Shaping a minibinder for a Staphylococcus aureus protein

The starting design is a 73-residue minibinder modelled along the edge of a sheet in a replication-relaxation family protein from Staphylococcus aureus. All structures and binding outcomes here come from computation, not measurement.

Target: MSYTTLNEKDFKLFSYLEAHIYLTIEQIRNAIYLNDDGSMKSEQAIWNRLTKLEEDGYITKFKAQVTLHAKRPNSIYCLTKTGSMFLESMQGYTHFKSVYEKKLPMWYMHQLAVNDVVLSYERHKIPAVDLLEYANEQRTTFSI

Starting design: EPSPYRTKLFFRVRDGDADASDPDARVDDVEVTVDGPVSPDELHDRIDDALRRAGYDVRSARVSFLPDALRLR

Here is the predicted structure of the unmutated complex.
Amino acid sequence: MSYTTLNEKDFKLFSYLEAHIYLTIEQIRNAIYLNDDGSMKSEQAIWNRLTKLEEDGYITKFKAQVTLHAKRPNSIYCLTKTGSMFLESMQGYTHFKSVYEKKLPMWYMHQLAVNDVVLSYERHKIPAVDLLEYANEQRTTFSI
Amino acid sequence: EPSPYRTKLFFRVRDGDADASDPDARVDDVEVTVDGPVSPDELHDRIDDALRRAGYDVRSARVSFLPDALRLR
């Protein structure tokens, strides 16, 4: 029986979940797993990695409410206390709150929408501006 | 304690043409605040406007990574 070895993308994922609180698999794919050369991991490969990280207790997921026009259930990922402790051991701090992993709060869709907008700015480089850091009011400043 | 729907974002930005290794390049702090739920398009407009007020010529492509079922209207 082997334990998961954590890699650089796993650390980046934990950092993003700490920063954004909740992310969908599509947000994770585009923020973490889309390479600079335009290559990207298959959805199955990303799903497999996230499942392993979840099984090892570093992250957790929730099922979003499905509407009639949605093609498939939407998984929403969140850092766990275990994942936050690993992140803290590596960077010296965390803003994780244990309530985040217990259940989706009523404001989760608002948080996903804010995250979507911020990731749009991060992923679509604006020629006139470099985005160096962002933070929200509930957290201290951190780097992107 | 602020409402969980209040959105206050802080961005630290630099001229996109600046030399990334230049320690003397100007850095600006930009703040965006909205009180309560807003549409993604309104939030994009607020961020674009804040960056333009700071002197940046912003034209963002508004790409969404959320399925329609999870988007606020």

The binder's first strand pairs with the target between D130 and E137. Its first helix rests on target V114, V117 and Y121, and its tail lays F65 and L66 near target Q27 and D116. Each round mutates the binder, starting from the best design so far, which is replaced only when a variant improves on it.

1. Should the combination D48->G, D57->S and D68->T be avoided? Yes, predicted binding drops. Binder D48 hydrogen-bonds to target Y121, while the other two aspartates only graze the target. Glycine cannot make that bond and may loosen the helix, but the variant has no reliable pose and no single mutation can be blamed.

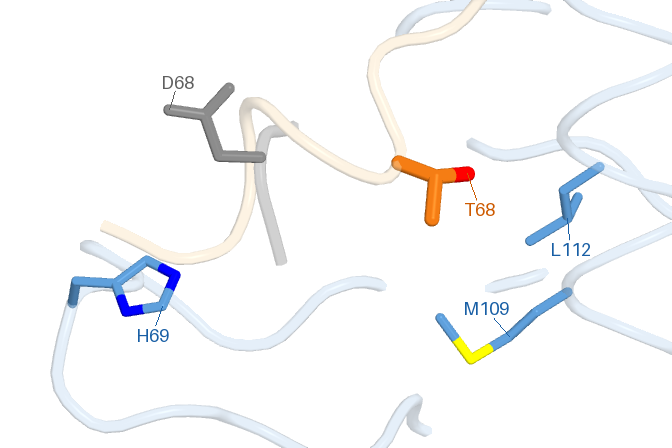
D68->T, overlaid on the earlier pose, near target H69, M109 and L112, with the old side chain gray, the new one orange and target residues blue. The close-ups each come from a single predicted structure, whose polar contacts are dashed; only those that persist from model to model count as bonds in the text.

2. What is the verdict on H44->Y, D57->V and R62->M? They are predicted to be detrimental. Binder H44 lies against target V117 and Y121, whereas D57 and R62 are peripheral. A larger ring might crowd the helix contact, though with three mutations and an uncertain pose that is a guess.

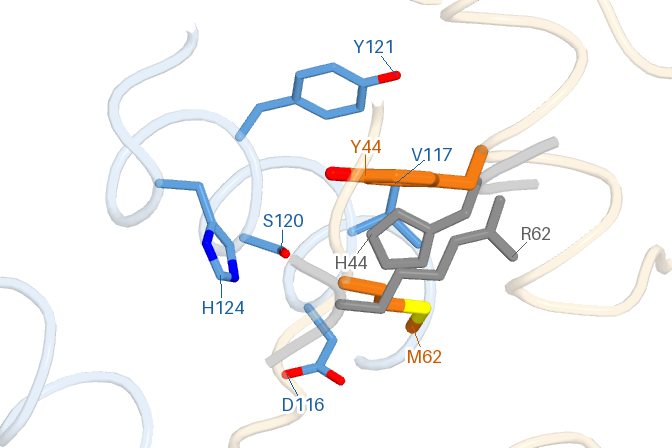
H44->Y and R62->M near target V117, S120 and Y121.

3. Would the T7->R variant bind less well than the best design so far? No, it is predicted to bind far better, and it is carried forward. Threonine hydrogen-bonds to target H110 and touches V114. Arginine instead lies against target W107 and H110 and hydrogen-bonds to Q111. Its reach and polar tip probably suit this site, even though binder R6 loses its salt bridge to target E137.

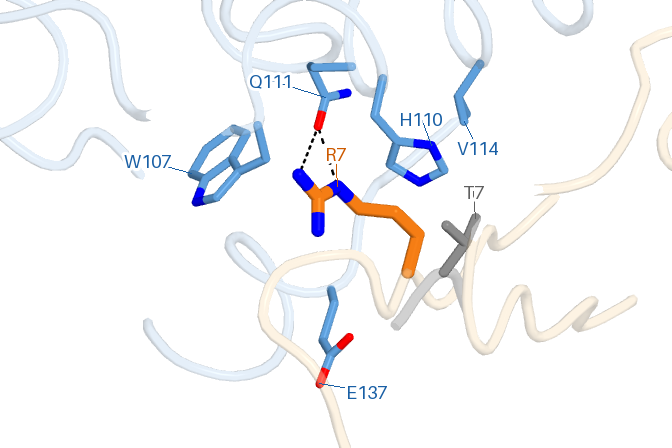
T7->R among target W107, H110, Q111 and V114.

4. Should S3->G be avoided? Not necessarily; it is neutral in the prediction and is not kept. Neither serine nor glycine makes lasting contact with the target, so there is probably little to gain or lose.

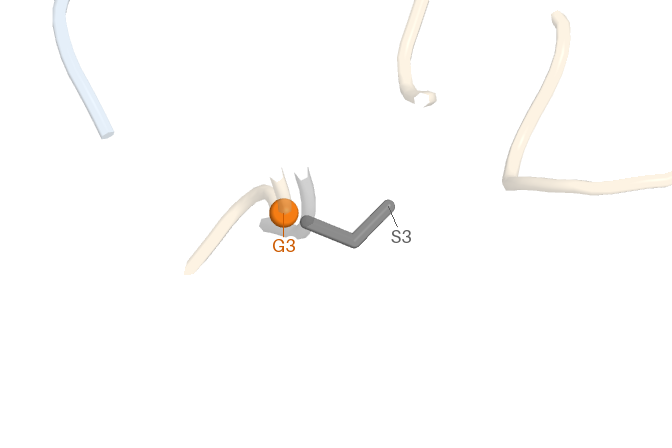
S3->G, with no target residue close enough to draw.

5. What is the verdict on F11->Y? It is predicted to be highly detrimental. Phenylalanine sits among target V118, L131 and Y134, and with tyrosine no dependable pose emerges. The likely cause is an added hydroxyl in a greasy spot with no room or partner for it.

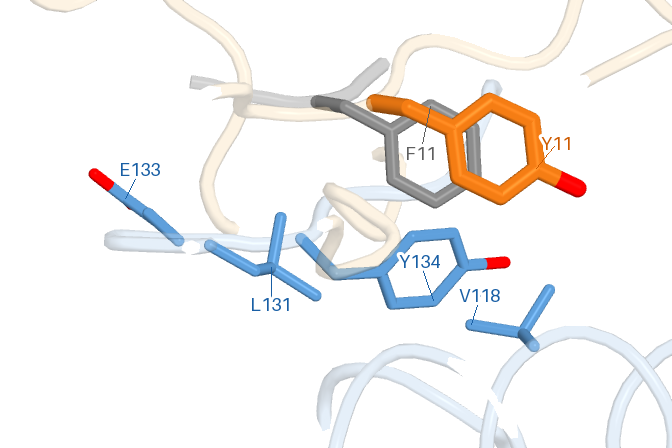
F11->Y, overlaid on the earlier pose, beside target V118, L131 and Y134.

6. Would F65->Y bind less well? No, it is expected to bind about as well, so phenylalanine stays. Both rings rest on target Q27, N30 and L119, with the backbone bonded to D116. This more polar site seems to accommodate a hydroxyl, but the new hydrogen bond to target H124 brings no clear gain.

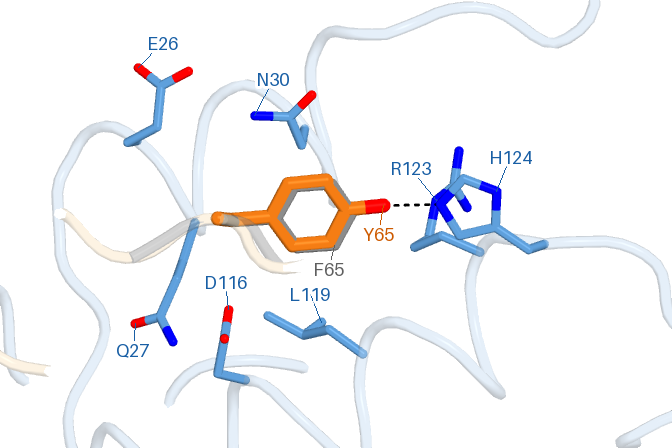
F65->Y near target Q27, N30, L119 and H124.

7. Should F10->Y be avoided? Not necessarily; predicted binding hardly changes, and the mutation is left behind. Tyrosine keeps the backbone bond to target A135 and the contacts from A135 to E137, and also reaches F142. Backbone pairing may matter more here than the tip of the ring.

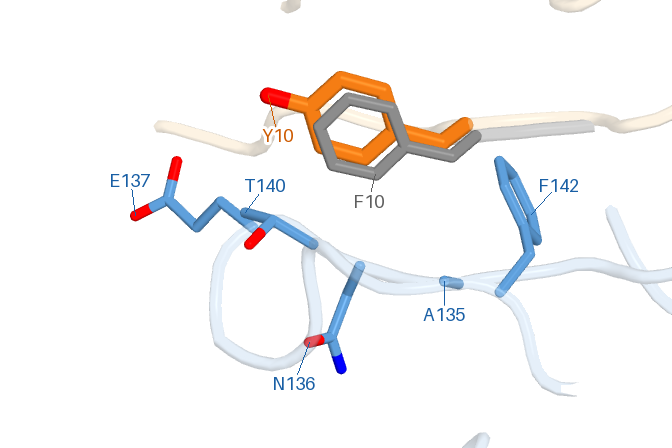
F10->Y beside target A135, N136, E137 and F142.

8. What is the verdict on Y56->I? The prediction is unfavorable. Both side chains touch target V129, so the local contacts do not explain the drop. Farther away, binder K8 and F10 lose their backbone bonds to target E137 and A135, suggesting disturbed strand pairing.

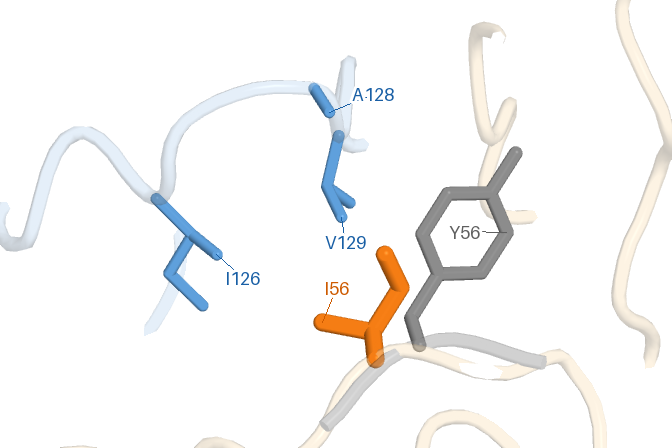
Y56->I near target I126, A128 and V129, with the old binder overlaid on the new pose.

9. Would a variant with G16->N, D17->L and S60->L bind less well? Yes, according to the prediction. Binder N16 adds contacts from target I126 to D130, while position 17 still only brushes P127. Binder L60 spreads over target S120, Y121 and I126 but gives up serine's hydrogen bond to Y121. Extra contact does not guarantee improvement, and the three effects cannot be separated.

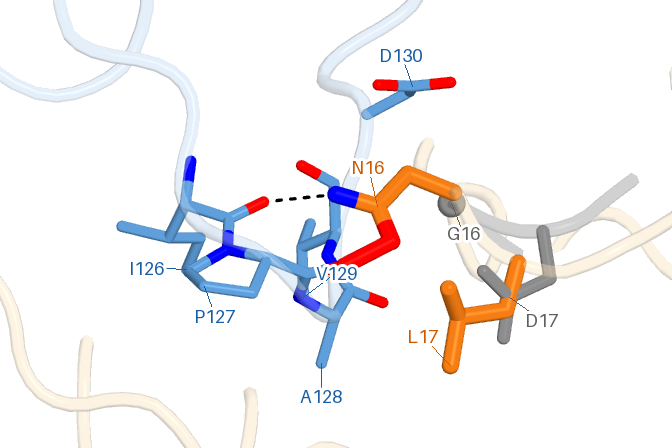
G16->N and D17->L along the target from I126 to D130.

10. Should E1->Q, R14->N and V34->I be avoided? No, together they boost predicted binding, and all are carried forward. Binder position 1 stays clear of the target, and I34 only skims target H110 and V114. Binder R14 has a backbone bond and salt bridge to target D130, whereas N14 pairs with A128. The strand slides about two residues: binder K8 now pairs with target A135 instead of E137, and R7 gains target V114 and N136. This alignment may fit better, but no mutation earns the credit alone.

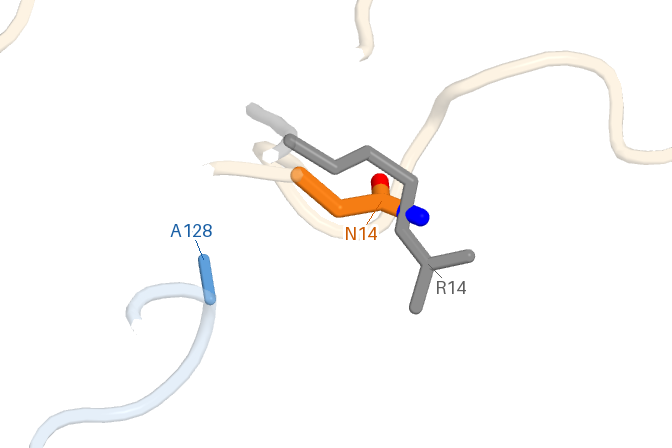
R14->N beside target A128, with the old binder overlaid on the new pose.

11. What is the verdict on F65->T? Predicted binding falls sharply. Threonine keeps target E26 and adds a hydrogen bond to D116, but loses the ring's contacts with Q27, N30 and L119. Since tyrosine is tolerated in round 6, this site appears to want a broad ring.

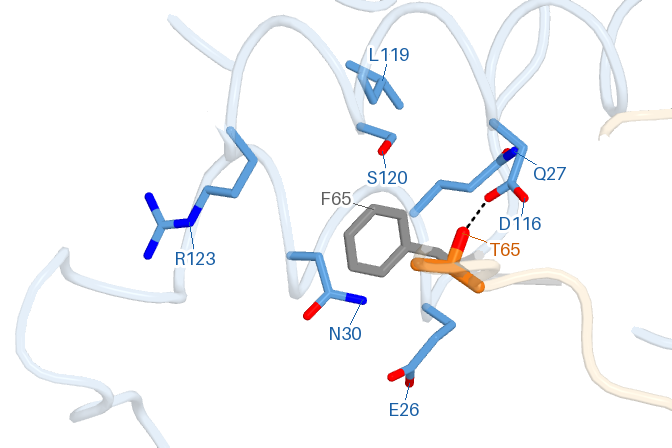
F65->T among target E26, Q27, N30, D116 and L119.

12. Would R12->N, V38->L and L66->G together bind less well? Yes, far less well in the model, and the pose shifts. Binder N12 retains arginine's contacts with target D130 and L132, but position 38 loses its backbone bond to target H110. Glycine gives up leucine's hold on target Q27, T67, L112 and D116. Either loss could contribute.

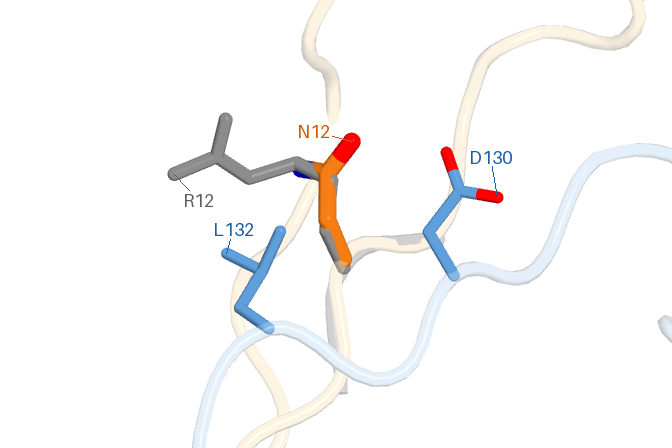
R12->N beside target D130 and L132.

13. Should P4->I, R7->I and P37->R be avoided? Yes, predicted binding drops steeply. The pose moves, taking binder position 4 from target W107 to F142 and I144. Position 7 trades target H110, Q111, V114 and N136 for Y134 and E137, and binder Y5 leaves target W107 and H110. A new salt bridge from binder R37 to target E137 apparently cannot compensate.

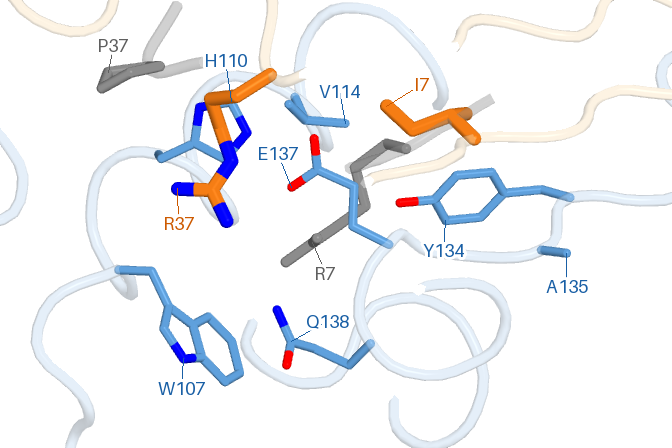
R7->I and P37->R near target H110, Y134 and E137.

14. What is the verdict on L9->F? It is computed to be detrimental. Phenylalanine keeps leucine's contacts with target L131 and Y134 and adds V114, but binder H44 leaves target Y121 and the tail loses target V66 and T67. The extra bulk may nudge the binder out of place.

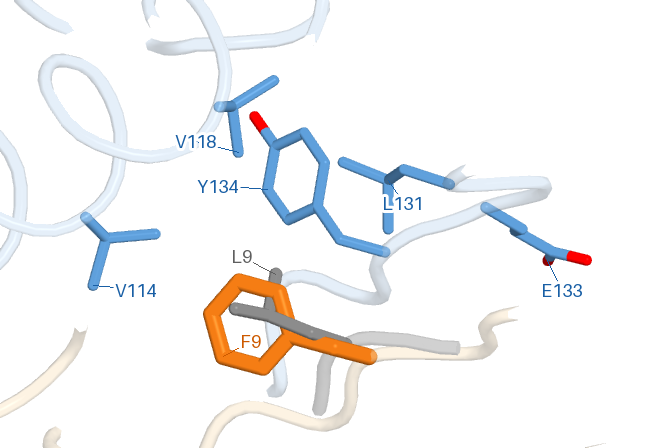
L9->F among target V114, L131 and Y134.

15. Would R7->I alone bind less well? Yes, it is predicted to bind far less well, with no trustworthy pose. Isoleucine cannot reproduce arginine's hydrogen bond to target Q111 and probably cannot span H110, V114 and N136. This mutation could by itself account for the drop in round 13.

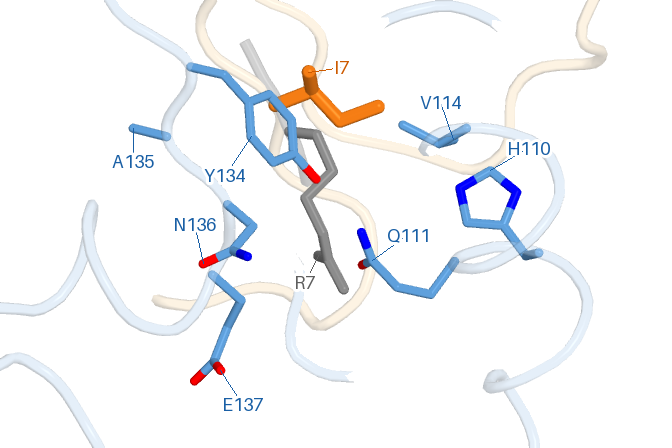
R7->I near target H110, Q111, V114 and N136.

16. Should R7->Y be avoided? Yes, predicted binding falls heavily and the pose becomes uncertain. Tyrosine is large and can hydrogen-bond, but it is rigid and uncharged. Size and a polar tip alone seem insufficient to replace arginine between target H110, Q111 and N136.

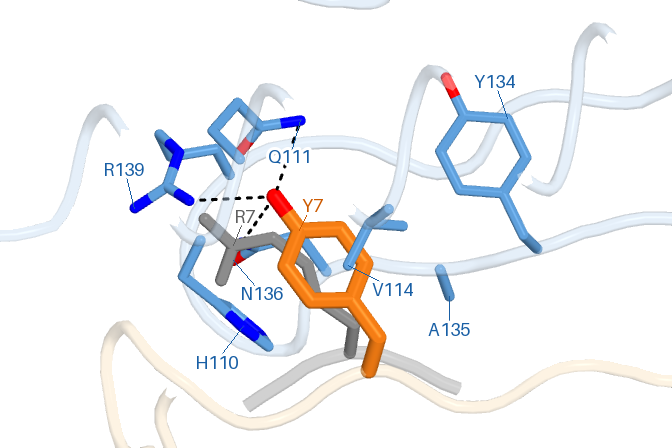
R7->Y near target H110, Q111, Y134 and N136.

17. What is the verdict on R7->V, D48->A and R59->H? The prediction is strongly unfavorable, and no pose is convincing. Binder D48 and R59 only brush target Y121 and I126 beforehand. Losing arginine's bond to target Q111 and its surrounding contacts is the likeliest cause given rounds 15 and 16, although valine is not tested alone.

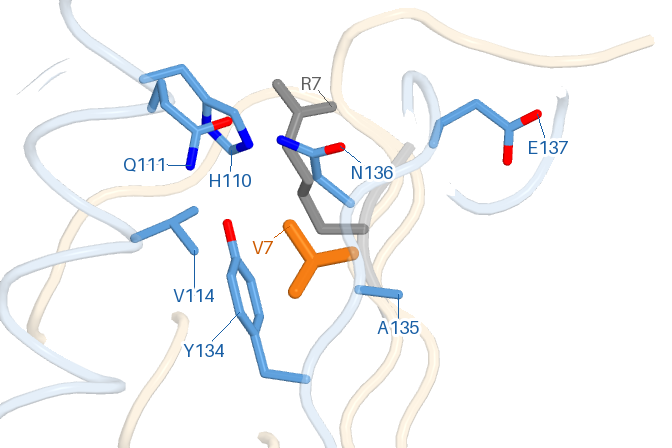
R7->V near target H110, Q111, V114 and N136.

18. Would L9->Y, G16->M and R62->N bind less well? Yes, predicted binding is weaker, in a different pose. Binder position 9 leaves target L131 and Y134 for H20, V114 and V118, and hydrogen-bonds to Q111. Binder positions 16 and 62, previously grazing target A128 and S120, end up by H124. This fits a poor tolerance for rings at position 9, without isolating it.

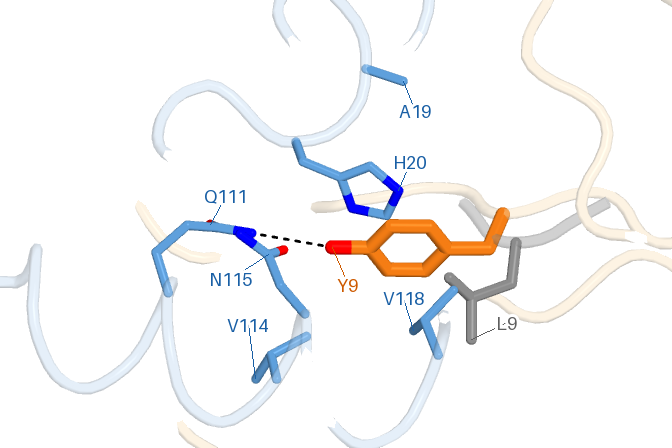
L9->Y near target H20, Q111, V114 and V118, with the old binder overlaid on the new pose.

The best design overall comes from round 10 and carries E1->Q, T7->R, R14->N and V34->I. It is predicted to bind far better than the start, with a confidently modelled interface.

Final design: QPSPYRRKLFFRVNDGDADASDPDARVDDVEVTIDGPVSPDELHDRIDDALRRAGYDVRSARVSFLPDALRLR

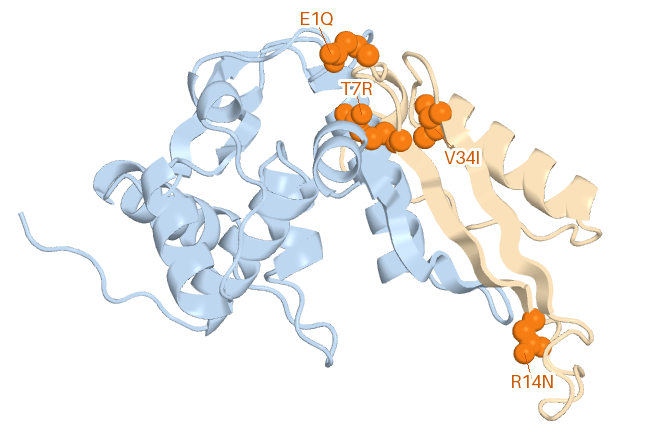
The final complex, with the target pale blue, the binder pale orange and the side chains that differ from the start as orange spheres.

The predictions favor a binder strand paired with the target from A128 to E137. At binder position 7 they favor arginine, whose long, flexible side chain crosses target H110, V114 and N136 and bonds to Q111. They favor leucine at position 9, against target L131 and Y134, and phenylalanine at 11, which ends up against target Y121, V129 and L131. The tail needs an aromatic ring at 65 over target Q27, N30 and L119. Binder L66 beside it, and L43, H44 and I47 on the target helix, also carry modelled contacts, though none is tested alone.

The predictions argue against short or rigid side chains at binder position 7, a ring at 9, a hydroxyl at 11, isoleucine at 56 and a small residue at 65. Added contacts are worth having only if the strand, helix and tail keep their hold.